User: The target is the SprT protein of Pseudomonas paraeruginosa, possibly just one domain of it.

Target sequence: MPEHLNARVEACYRQAEDFFQRTFPRPTVSFRLRGQKAGVAHLDENLLRFNPQLYRENREHFLEQTVAHEVAHLIAHQLFGPRIRPHGEEWQLIMRGIYGLPPDRCHTYAVKRRTATRYLYRCHCPEHNDFPFSAQRHNLVAKGRRYYCRRCKATLVFSGEVTRD

Starting minibinder, 75 residues: MTEEEKKILRKIIEVMRKLRKKGGKLEKKSPELFQLLFSGNANDVKEFLEKAGEPISEKEFEKLERVADKISKVQ

Computed backbone of the complex, before any changes:
């Protein structure tokens, strides 16, 4: 698993080196990242961190785009210095010009399409409207929080149905 | 991207790096140069380079047109 990520980082560096006809120091690569971020580039430390769970769930997009996204931060920093915006024109030039990839800032790429559990709640309305709750809100109900339908004023009750996005 | 297209893009990047090092009024306009390149406006990129003291030949401009077109189409 980590071998493919490390190989993709190396490939991105070789592309930049071939393009610029110079060497770039290789980063430290870590797989210690949790939560919703796919990767983080630490410019001063020359360090990349990748989220192994999100990688496992989104391998194709990760290898195709996410790695290049993070490497491009390091390359832009080394070419233009520290006073550039992270997703500014310098980074975008590296993405478009070197890697031929869309400079998507992260919110629309597939690595952020995690499966979300939805807990369906209902009220007394004859039409039977589903109210999908997040896991956080569902847990608050378990702790005593109450939510109400705006139409019929009834307390929303867990239906027992759970879906995944 | 051909080697000659890479050459012109490297020249543009080096101009951008030099402008940042020197500072001044042209450095404050460097985001505009990126935007012109990203939108495929090769003539305006050429004009910017001329104002920056880095004119390009007609052969280089033909390569710039292709590079700007390719970059503008990356989605």
């Amino acid at each position: 698993m980590p071998e493919h990520l490390n190989a993709r980082v190396e490939a991105c560096y070789r592309q930049a080196e071939d393009f610029f006809q110079r060497t770039f120091p290789r980063p430290t690569v870590s797989f210690r990242l949790r939560g919703q971020k796919a990767g983080v580039a630490h410019l001063d430390e020359n360090l990349l961190r990748f989220n192994p769970q999100l990688y496992r769930e989104n391998r194709e997009h990760f290898l195709e785009q996410t790695v290049a996204h993070e490497v491009a931060h390091l390359i832009a920093h080394q070419l233009f210095g520290p006073r550039i915006r992270p997703h500014g024109e310098e980074w975008q030039l590296i993405m478009r010009g070197i890697y031929g990839l869309p400079p998507d800032r992260c919110h629309t790429y597939a690595v952020k399409r995690r499966t979300a559990t939805r807990y369906l709640y209902r009220c007394h309305c004859p039409e039977h409207n589903d109210f999908p709750f997040s896991a956080q809100r569902h847990n608050l109900v378990a702790k005593g929080r109450r939510y109400y339908c705006r139409r019929c004023k009834a307390t929303l009750v867990f239906s027992g149905e759970v879906t995944r996005d | 991207m051909t080697e000659e297209e890479k050459k012109i893009l490297r020249k543009i990047i080096e101009v951008m790096r030099k402008l940042r090092k020197k500072g001044g009024k042209l450095e404050k306009k460097s985001p505009e140069l990126f935007q012109l390149l990203f939108s495929g406006n090769a003539n305006d990129v050429k004009e910017f380079l001329e104002k920056a003291g880095e004119p390009i030949s007609e052969k280089e401009f033909e390569k710039l047109e292709r590079v700007a077109d390719k970059i503008s189409k990356v989605q």

What is the site like?

Advisor: It spans helices and adjoining loops, where the target's hydrophobic Phe19, Phe20, Phe80 and Leu93 lie among its charged Asp18, Glu89, Glu90 and Arg96. Every structure and binding effect here is a computer prediction, not a measurement. Each variant is compared with the baseline, the best design so far.

User: What do the binder replacements Met1→Leu, Phe34→Met and Val74→Glu do together?

Advisor: Met1 grazes target Phe19 and Gly97. Phe34, in helix 2, rests on target Phe80, Glu89, Glu90 and Leu93. Val74, in the tail, lies against target Arg96, Gly100 and Leu101, its backbone hydrogen-bonding to Arg96. Predicted binding is much weaker, with no reliable pose. Charge may suit the tail's contact poorly.

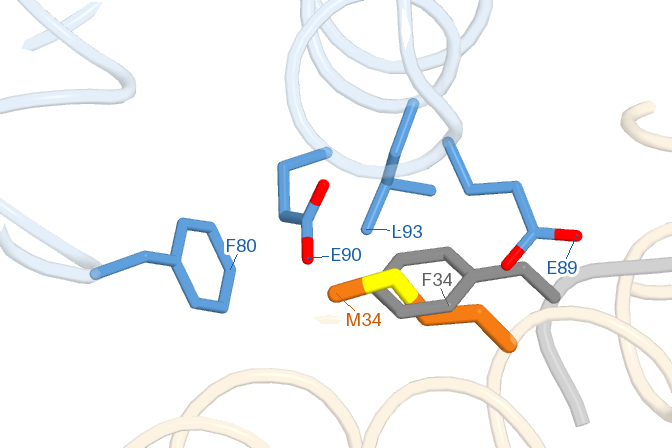
Phe34→Met near Phe80, Glu89, Glu90 and Leu93, with the old side chain gray, the new one orange and target residues blue. Each close-up shows one of several predicted models, with close polar atoms joined by dashes; the text counts only contacts that most of the models share.

User: And Lys6→Phe, Arg10→Pro and Val74→Pro?

Advisor: In helix 1, Lys6 forms a salt bridge with target Asp18, and Arg10 hydrogen-bonds to target Phe19's backbone; both lean on Phe19. The combination is computed to be highly unfavorable, and its placement is uncertain. Proline lacks a backbone NH, so it may disrupt both helix and tail.

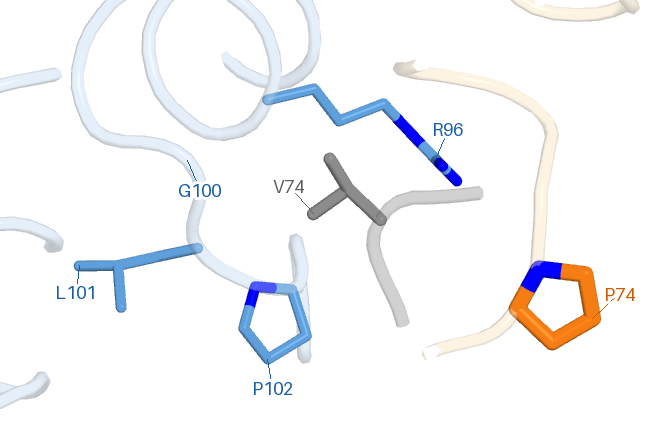
Val74→Pro, overlaid on the baseline pose, near target Arg96, Gly100, Leu101 and Pro102.

User: What about Phe38→Leu with Val74→Ile?

Advisor: Phe38, in helix 2, covers target Glu89, Gln92, Leu93 and Arg96. Predicted binding is weaker. Leu38 retains only Arg96, while Ile74 keeps valine's contacts; neither replacement is tested alone.

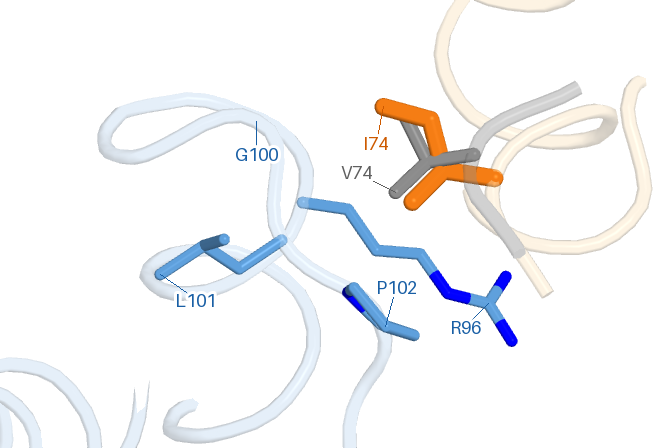
Val74→Ile beside target Arg96, Gly100, Leu101 and Pro102.

User: Arg20→His, Ile71→Phe and Gln75→Met?

Advisor: Arg20 pairs with target Glu90, Ile71 in helix 4 sits on target Arg96 and Gly97, and Gln75 brushes target Pro102. Predicted binding is far weaker, without a dependable pose. Short, mostly neutral histidine probably cannot sustain the salt bridge.

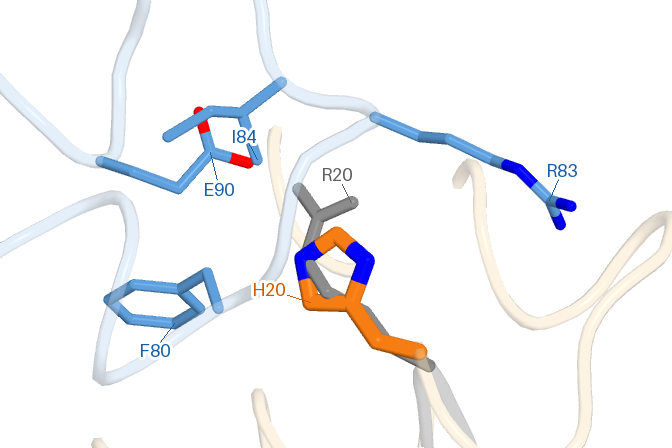
Arg20→His, overlaid on the baseline pose, near target Phe80, Arg83, Ile84 and Glu90.

User: How does Lys6→Leu fare with Val74→Lys?

Advisor: The originals meet target Asp18 and Arg96, respectively. This pair is computed to be strongly unfavorable, and no clear pose emerges. Leucine cannot form the salt bridge, and lysine may be repelled by Arg96.

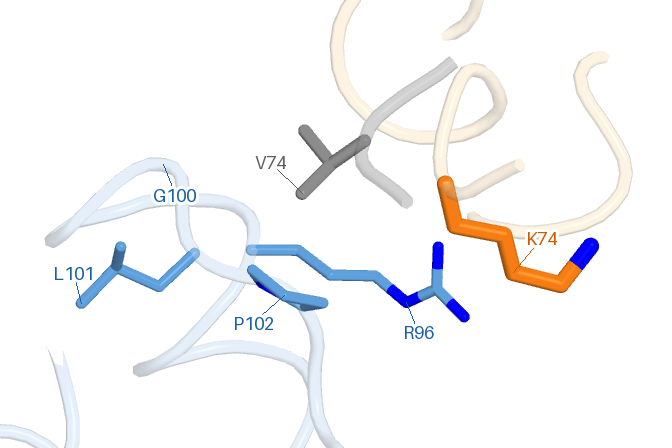
Val74→Lys, overlaid on the baseline pose, near target Arg96 and Leu101.

User: Arg10→Lys and Gln75→Tyr?

Advisor: Arg10 bonds to target Phe19's backbone, while Gln75 hardly reaches the target. Predicted binding is much weaker. Lys10 touches target Phe19 and Phe20 but loses the hydrogen bond, and Tyr75 remains peripheral, so arginine's reach may matter beyond its charge.

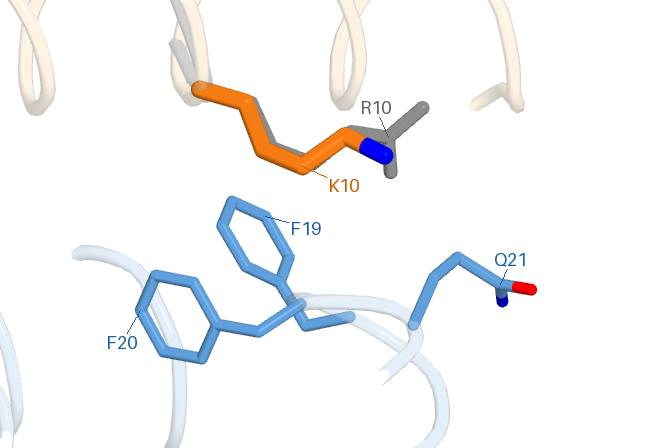
Arg10→Lys beside target Phe19, Phe20 and Gln21.

User: What happens with Lys6→Trp, Ile13→Val and Gln35→Val?

Advisor: Lys6 pairs with target Asp18, Ile13 nestles against target Phe20 and Leu93, and Gln35 skims target Glu89. The set is computed to be very unfavorable, leaving the pose unresolved. Besides the missing charge, valine may underfill Ile13's hydrophobic spot.

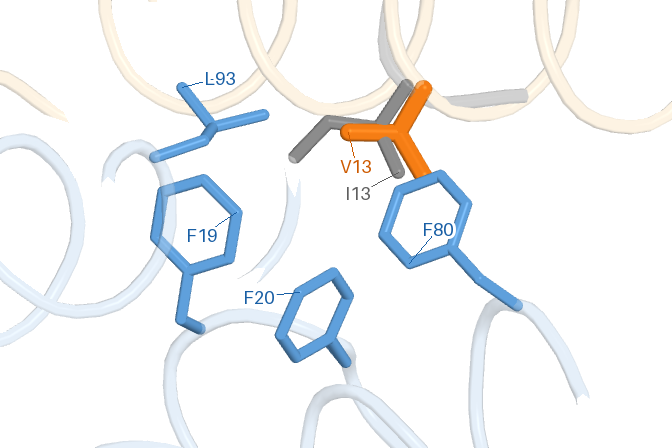
Ile13→Val, overlaid on the baseline pose, near target Phe19, Phe20, Phe80 and Leu93.

User: Arg17→Phe, Arg20→Lys and Gln35→Met?

Advisor: Arg17, in helix 1, hydrogen-bonds to target Leu79's backbone and lies on target Phe80; Arg20 both packs and pairs with target Glu90. Predicted binding is far weaker. Phe17 touches Leu79 and Phe80 without the bond, Lys20 keeps only the salt bridge, and Met35 makes no lasting contact. The arginines may matter because they combine polar bonding with packing.

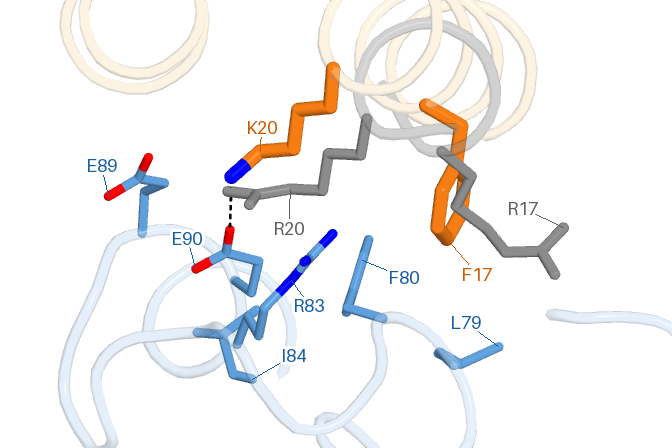
Arg20→Lys and Arg17→Phe near target Leu79, Phe80 and Glu90.

User: Leu9→Ile, Phe38→Tyr and Ser72→Asp?

Advisor: Leu9 rests on target Phe19, Phe38 spans target Glu89 to Arg96, and Ser72 has no stable partner. They are computed to be highly unfavorable together, with no trustworthy pose. Tyrosine's hydroxyl might crowd the interface, but the cause is unclear.

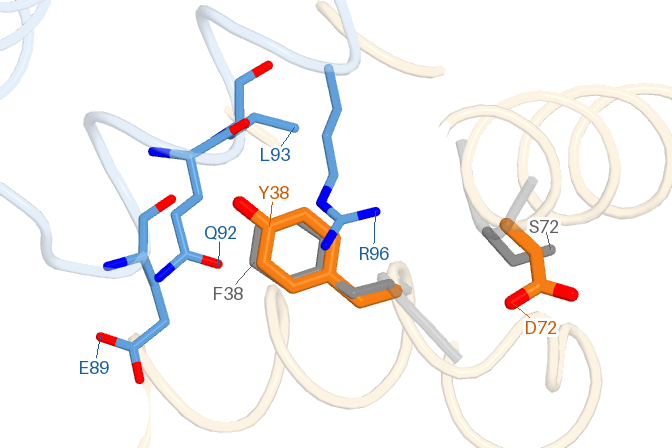
Phe38→Tyr and Ser72→Asp, overlaid on the baseline pose, near target Glu89, Gln92, Leu93 and Arg96.

User: Lys6→Tyr with Gln35→Tyr?

Advisor: Lys6 contacts target Asp18 and Phe19, and Gln35 is at the edge of target Glu89. Predicted binding is much weaker, and the placement is doubtful. A ring apparently cannot substitute for lysine's charge.

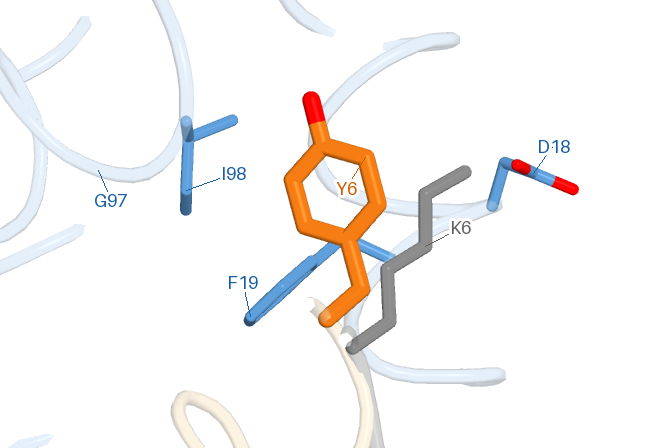
Lys6→Tyr near target Asp18, Phe19, Gly97 and Ile98.

User: Lys6→Gly with Gln75→Glu?

Advisor: Lys6 holds target Asp18, while Gln75 grazes target Pro102. The result is computed to be very unfavorable, with no settled pose. Glycine removes the side chain and may loosen the helix.

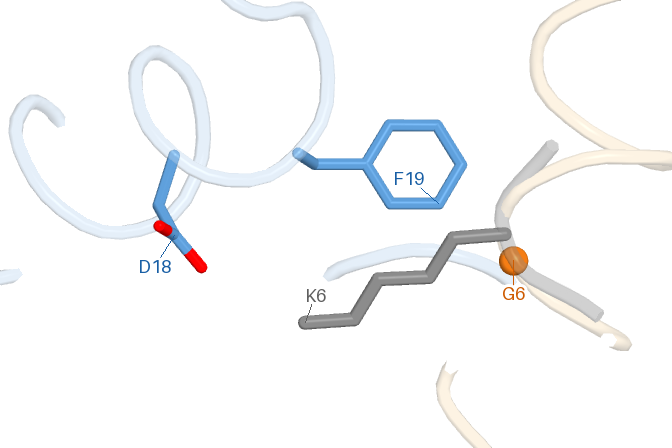
Lys6→Gly beside target Asp18 and Phe19.

User: Lys6→Met with Val74→Tyr?

Advisor: The originals touch target Asp18 and Phe19, and target Arg96, Gly100 and Leu101, respectively. Predicted binding is far weaker, again without a credible pose. Methionine resembles an uncharged lysine, which points to the salt bridge, though Lys6 never changes alone.

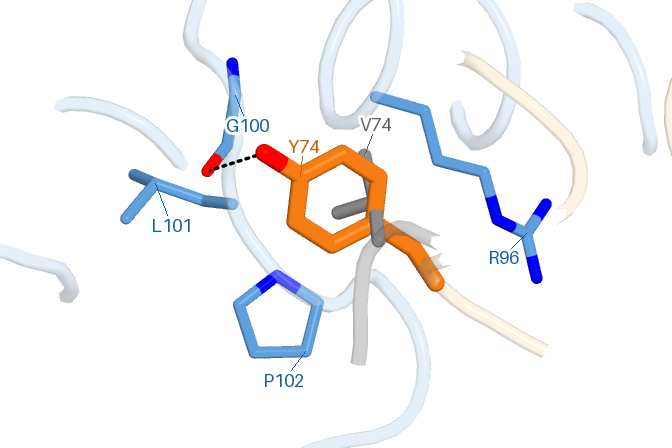
Val74→Tyr near target Arg96, Gly100, Leu101 and Pro102.

User: Leu9→Phe and Gln35→Asn?

Advisor: Leu9 lies on target Phe19, and Gln35 just reaches target Glu89. The pair is computed to be unfavorable. Phe9 adds target Leu93 and Gly97, while Asn35 has no steady contact. The broader packing does not explain the outcome.

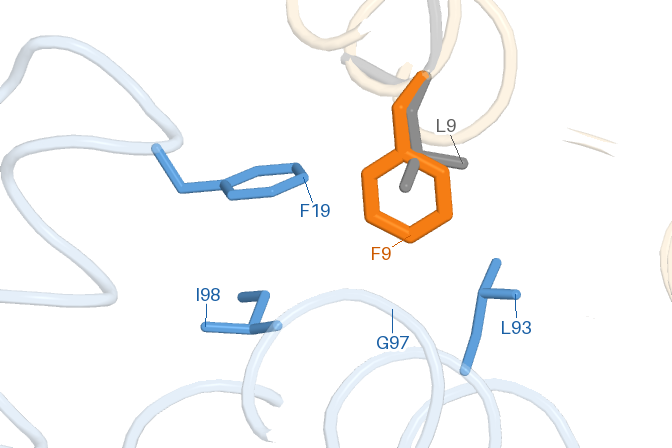
Leu9→Phe, with the old binder overlaid on the new pose, near target Phe19, Leu93 and Gly97.

User: Lys11→Arg, Phe38→Leu and Asp44→Glu?

Advisor: Lys11 and Asp44, in helices 1 and 3, lack stable target contacts; Phe38 covers target Glu89, Gln92, Leu93 and Arg96. Predicted binding is stronger, and all three replacements enter the baseline. Arg11 and Glu44 stay off the interface, and Leu38 touches only Arg96. Binder Leu9 gains target Leu93 and Gly97, and Ile13 gains target Phe80, while Phe34 loses Phe80 and Glu90. The binder may settle differently, but Leu38 also appears in a variant with weaker predicted binding, so the credit is uncertain.

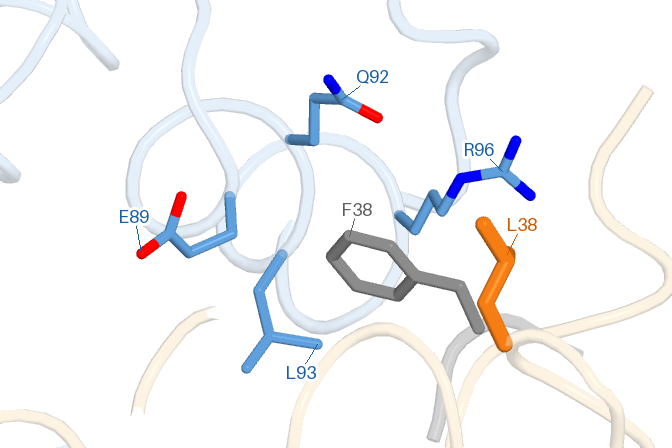
Phe38→Leu beside target Glu89, Gln92, Leu93 and Arg96.

User: On that baseline, Phe34→Pro and Ile71→Ala?

Advisor: Phe34 now touches target Glu89, Gln92 and Leu93, and Ile71 meets target Leu93 and Arg96. This variant is computed to be strongly unfavorable, with no reliable pose. Proline may distort helix 2, while alanine gives up hydrophobic bulk.

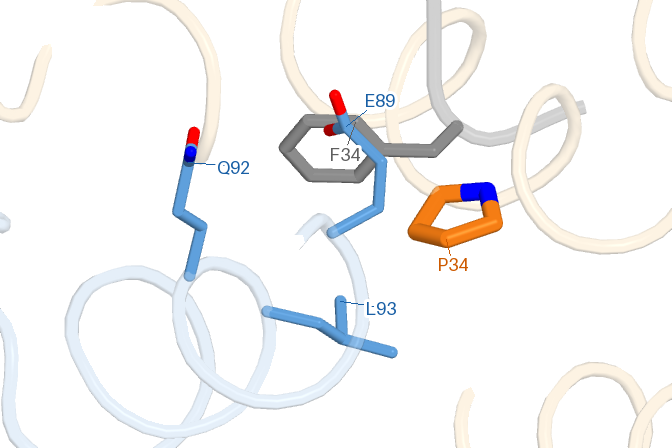
Phe34→Pro beside target Glu89, Gln92 and Leu93.

User: Pro31→Ser and Lys63→Ala?

Advisor: Pro31, in helix 2, leans on target Glu89; Lys63 has no regular partner. Predicted binding is essentially unchanged, so the baseline stays. Ser31 hydrogen-bonds to Glu89, but binder Ser30 loses its own bond there, perhaps an even trade.

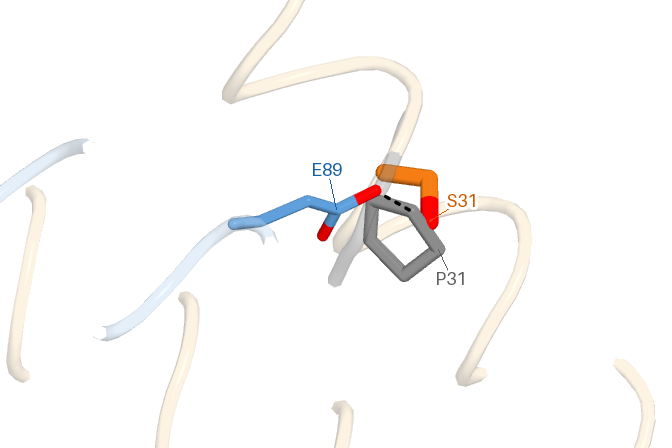
Pro31→Ser beside target Glu89.

User: Met16→Tyr, Leu37→Val and Val74→Tyr?

Advisor: Met16 lies on target Glu89 and Leu93, Leu37 skims Leu93, and Val74 meets target Arg96, Leu101 and Pro102. Predicted binding is weaker. Tyr16 shifts to target Phe80 and Glu90, hydrogen-bonding to the latter, and Val37 stays marginal. Tyr74 merely brushes Pro102 and loses the backbone bond to Arg96, suggesting the ring fits poorly.

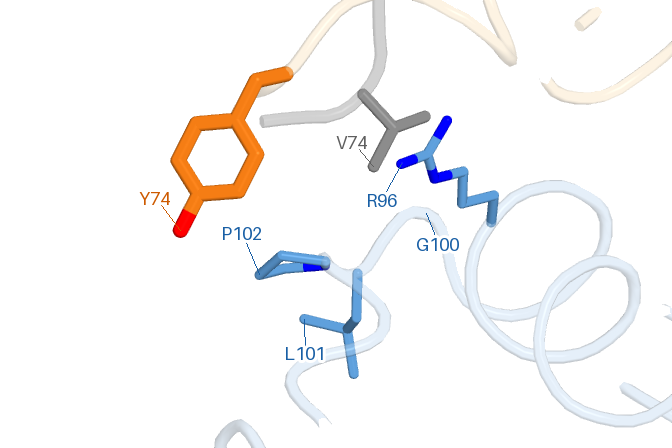
Val74→Tyr beside target Arg96, Gly100, Leu101 and Pro102.

User: Pro31→Ser with Phe34→Ala?

Advisor: Pro31 touches target Glu89, and Phe34 covers target Glu89, Gln92 and Leu93. Predicted binding is much stronger, and both replacements are kept. Ser31 hydrogen-bonds to target Glu90, and Ala34 touches only Glu89. Binder Arg10 gains target Phe20, and Met16 gains target Phe80. Since Ser31 makes little difference alongside Ala63, removing the ring probably helps the helices settle, perhaps in concert with serine.

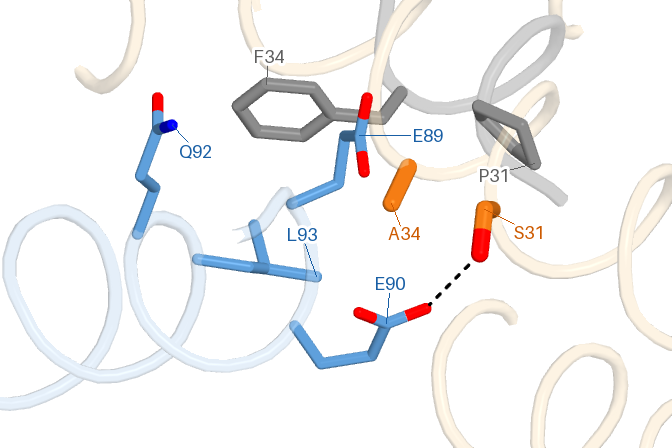
Phe34→Ala and Pro31→Ser near target Glu89, Glu90, Gln92 and Leu93.

User: Which design is best overall?

Advisor: That last variant, which carries Lys11→Arg, Pro31→Ser, Phe34→Ala, Phe38→Leu and Asp44→Glu. Its predicted binding is far stronger than the starting design's, with a confidently modelled interface.

Final sequence: MTEEEKKILRRIIEVMRKLRKKGGKLEKKSSELAQLLLSGNANEVKEFLEKAGEPISEKEFEKLERVADKISKVQ

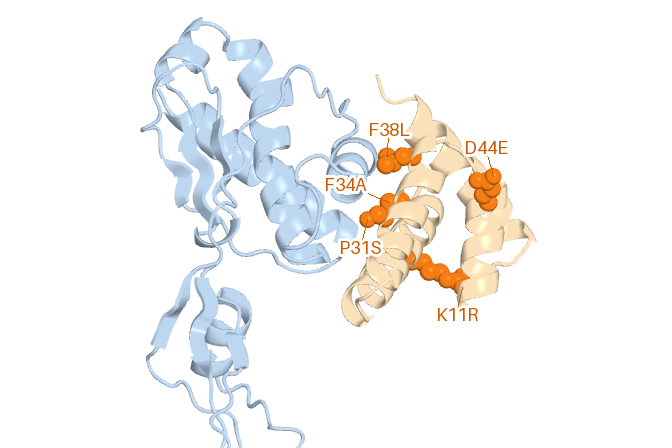
The final complex, with the target pale blue, the binder pale orange and the changed side chains as orange spheres.

User: So what does this target want from a binder?

Advisor: The predictions favor hydrophobic Leu9, Ile13 and Met16 on helix 1, against the target's Phe19, Phe20, Phe80 and Leu93. Around them go long, positive side chains: Lys6 for target Asp18, Arg10 and Arg17 for the backbones of target Phe19 and Leu79, and Arg20 for target Glu90.

On helix 2 they favor small Ser31 and Ala34 by the target's Glu89 and Glu90, and Leu38 over its Leu93 and Arg96. Binder Glu27 also pairs with target Arg83. Aliphatic Ile71 and Val74 hold target Arg96 through packing and backbone hydrogen bonds.

They disfavor removing the charge at binder position 6, swapping the interface arginines for lysine, putting proline at 10 or 34, and placing charge or a ring at 74. Because the replacements come in groups, each single-position preference remains an inference.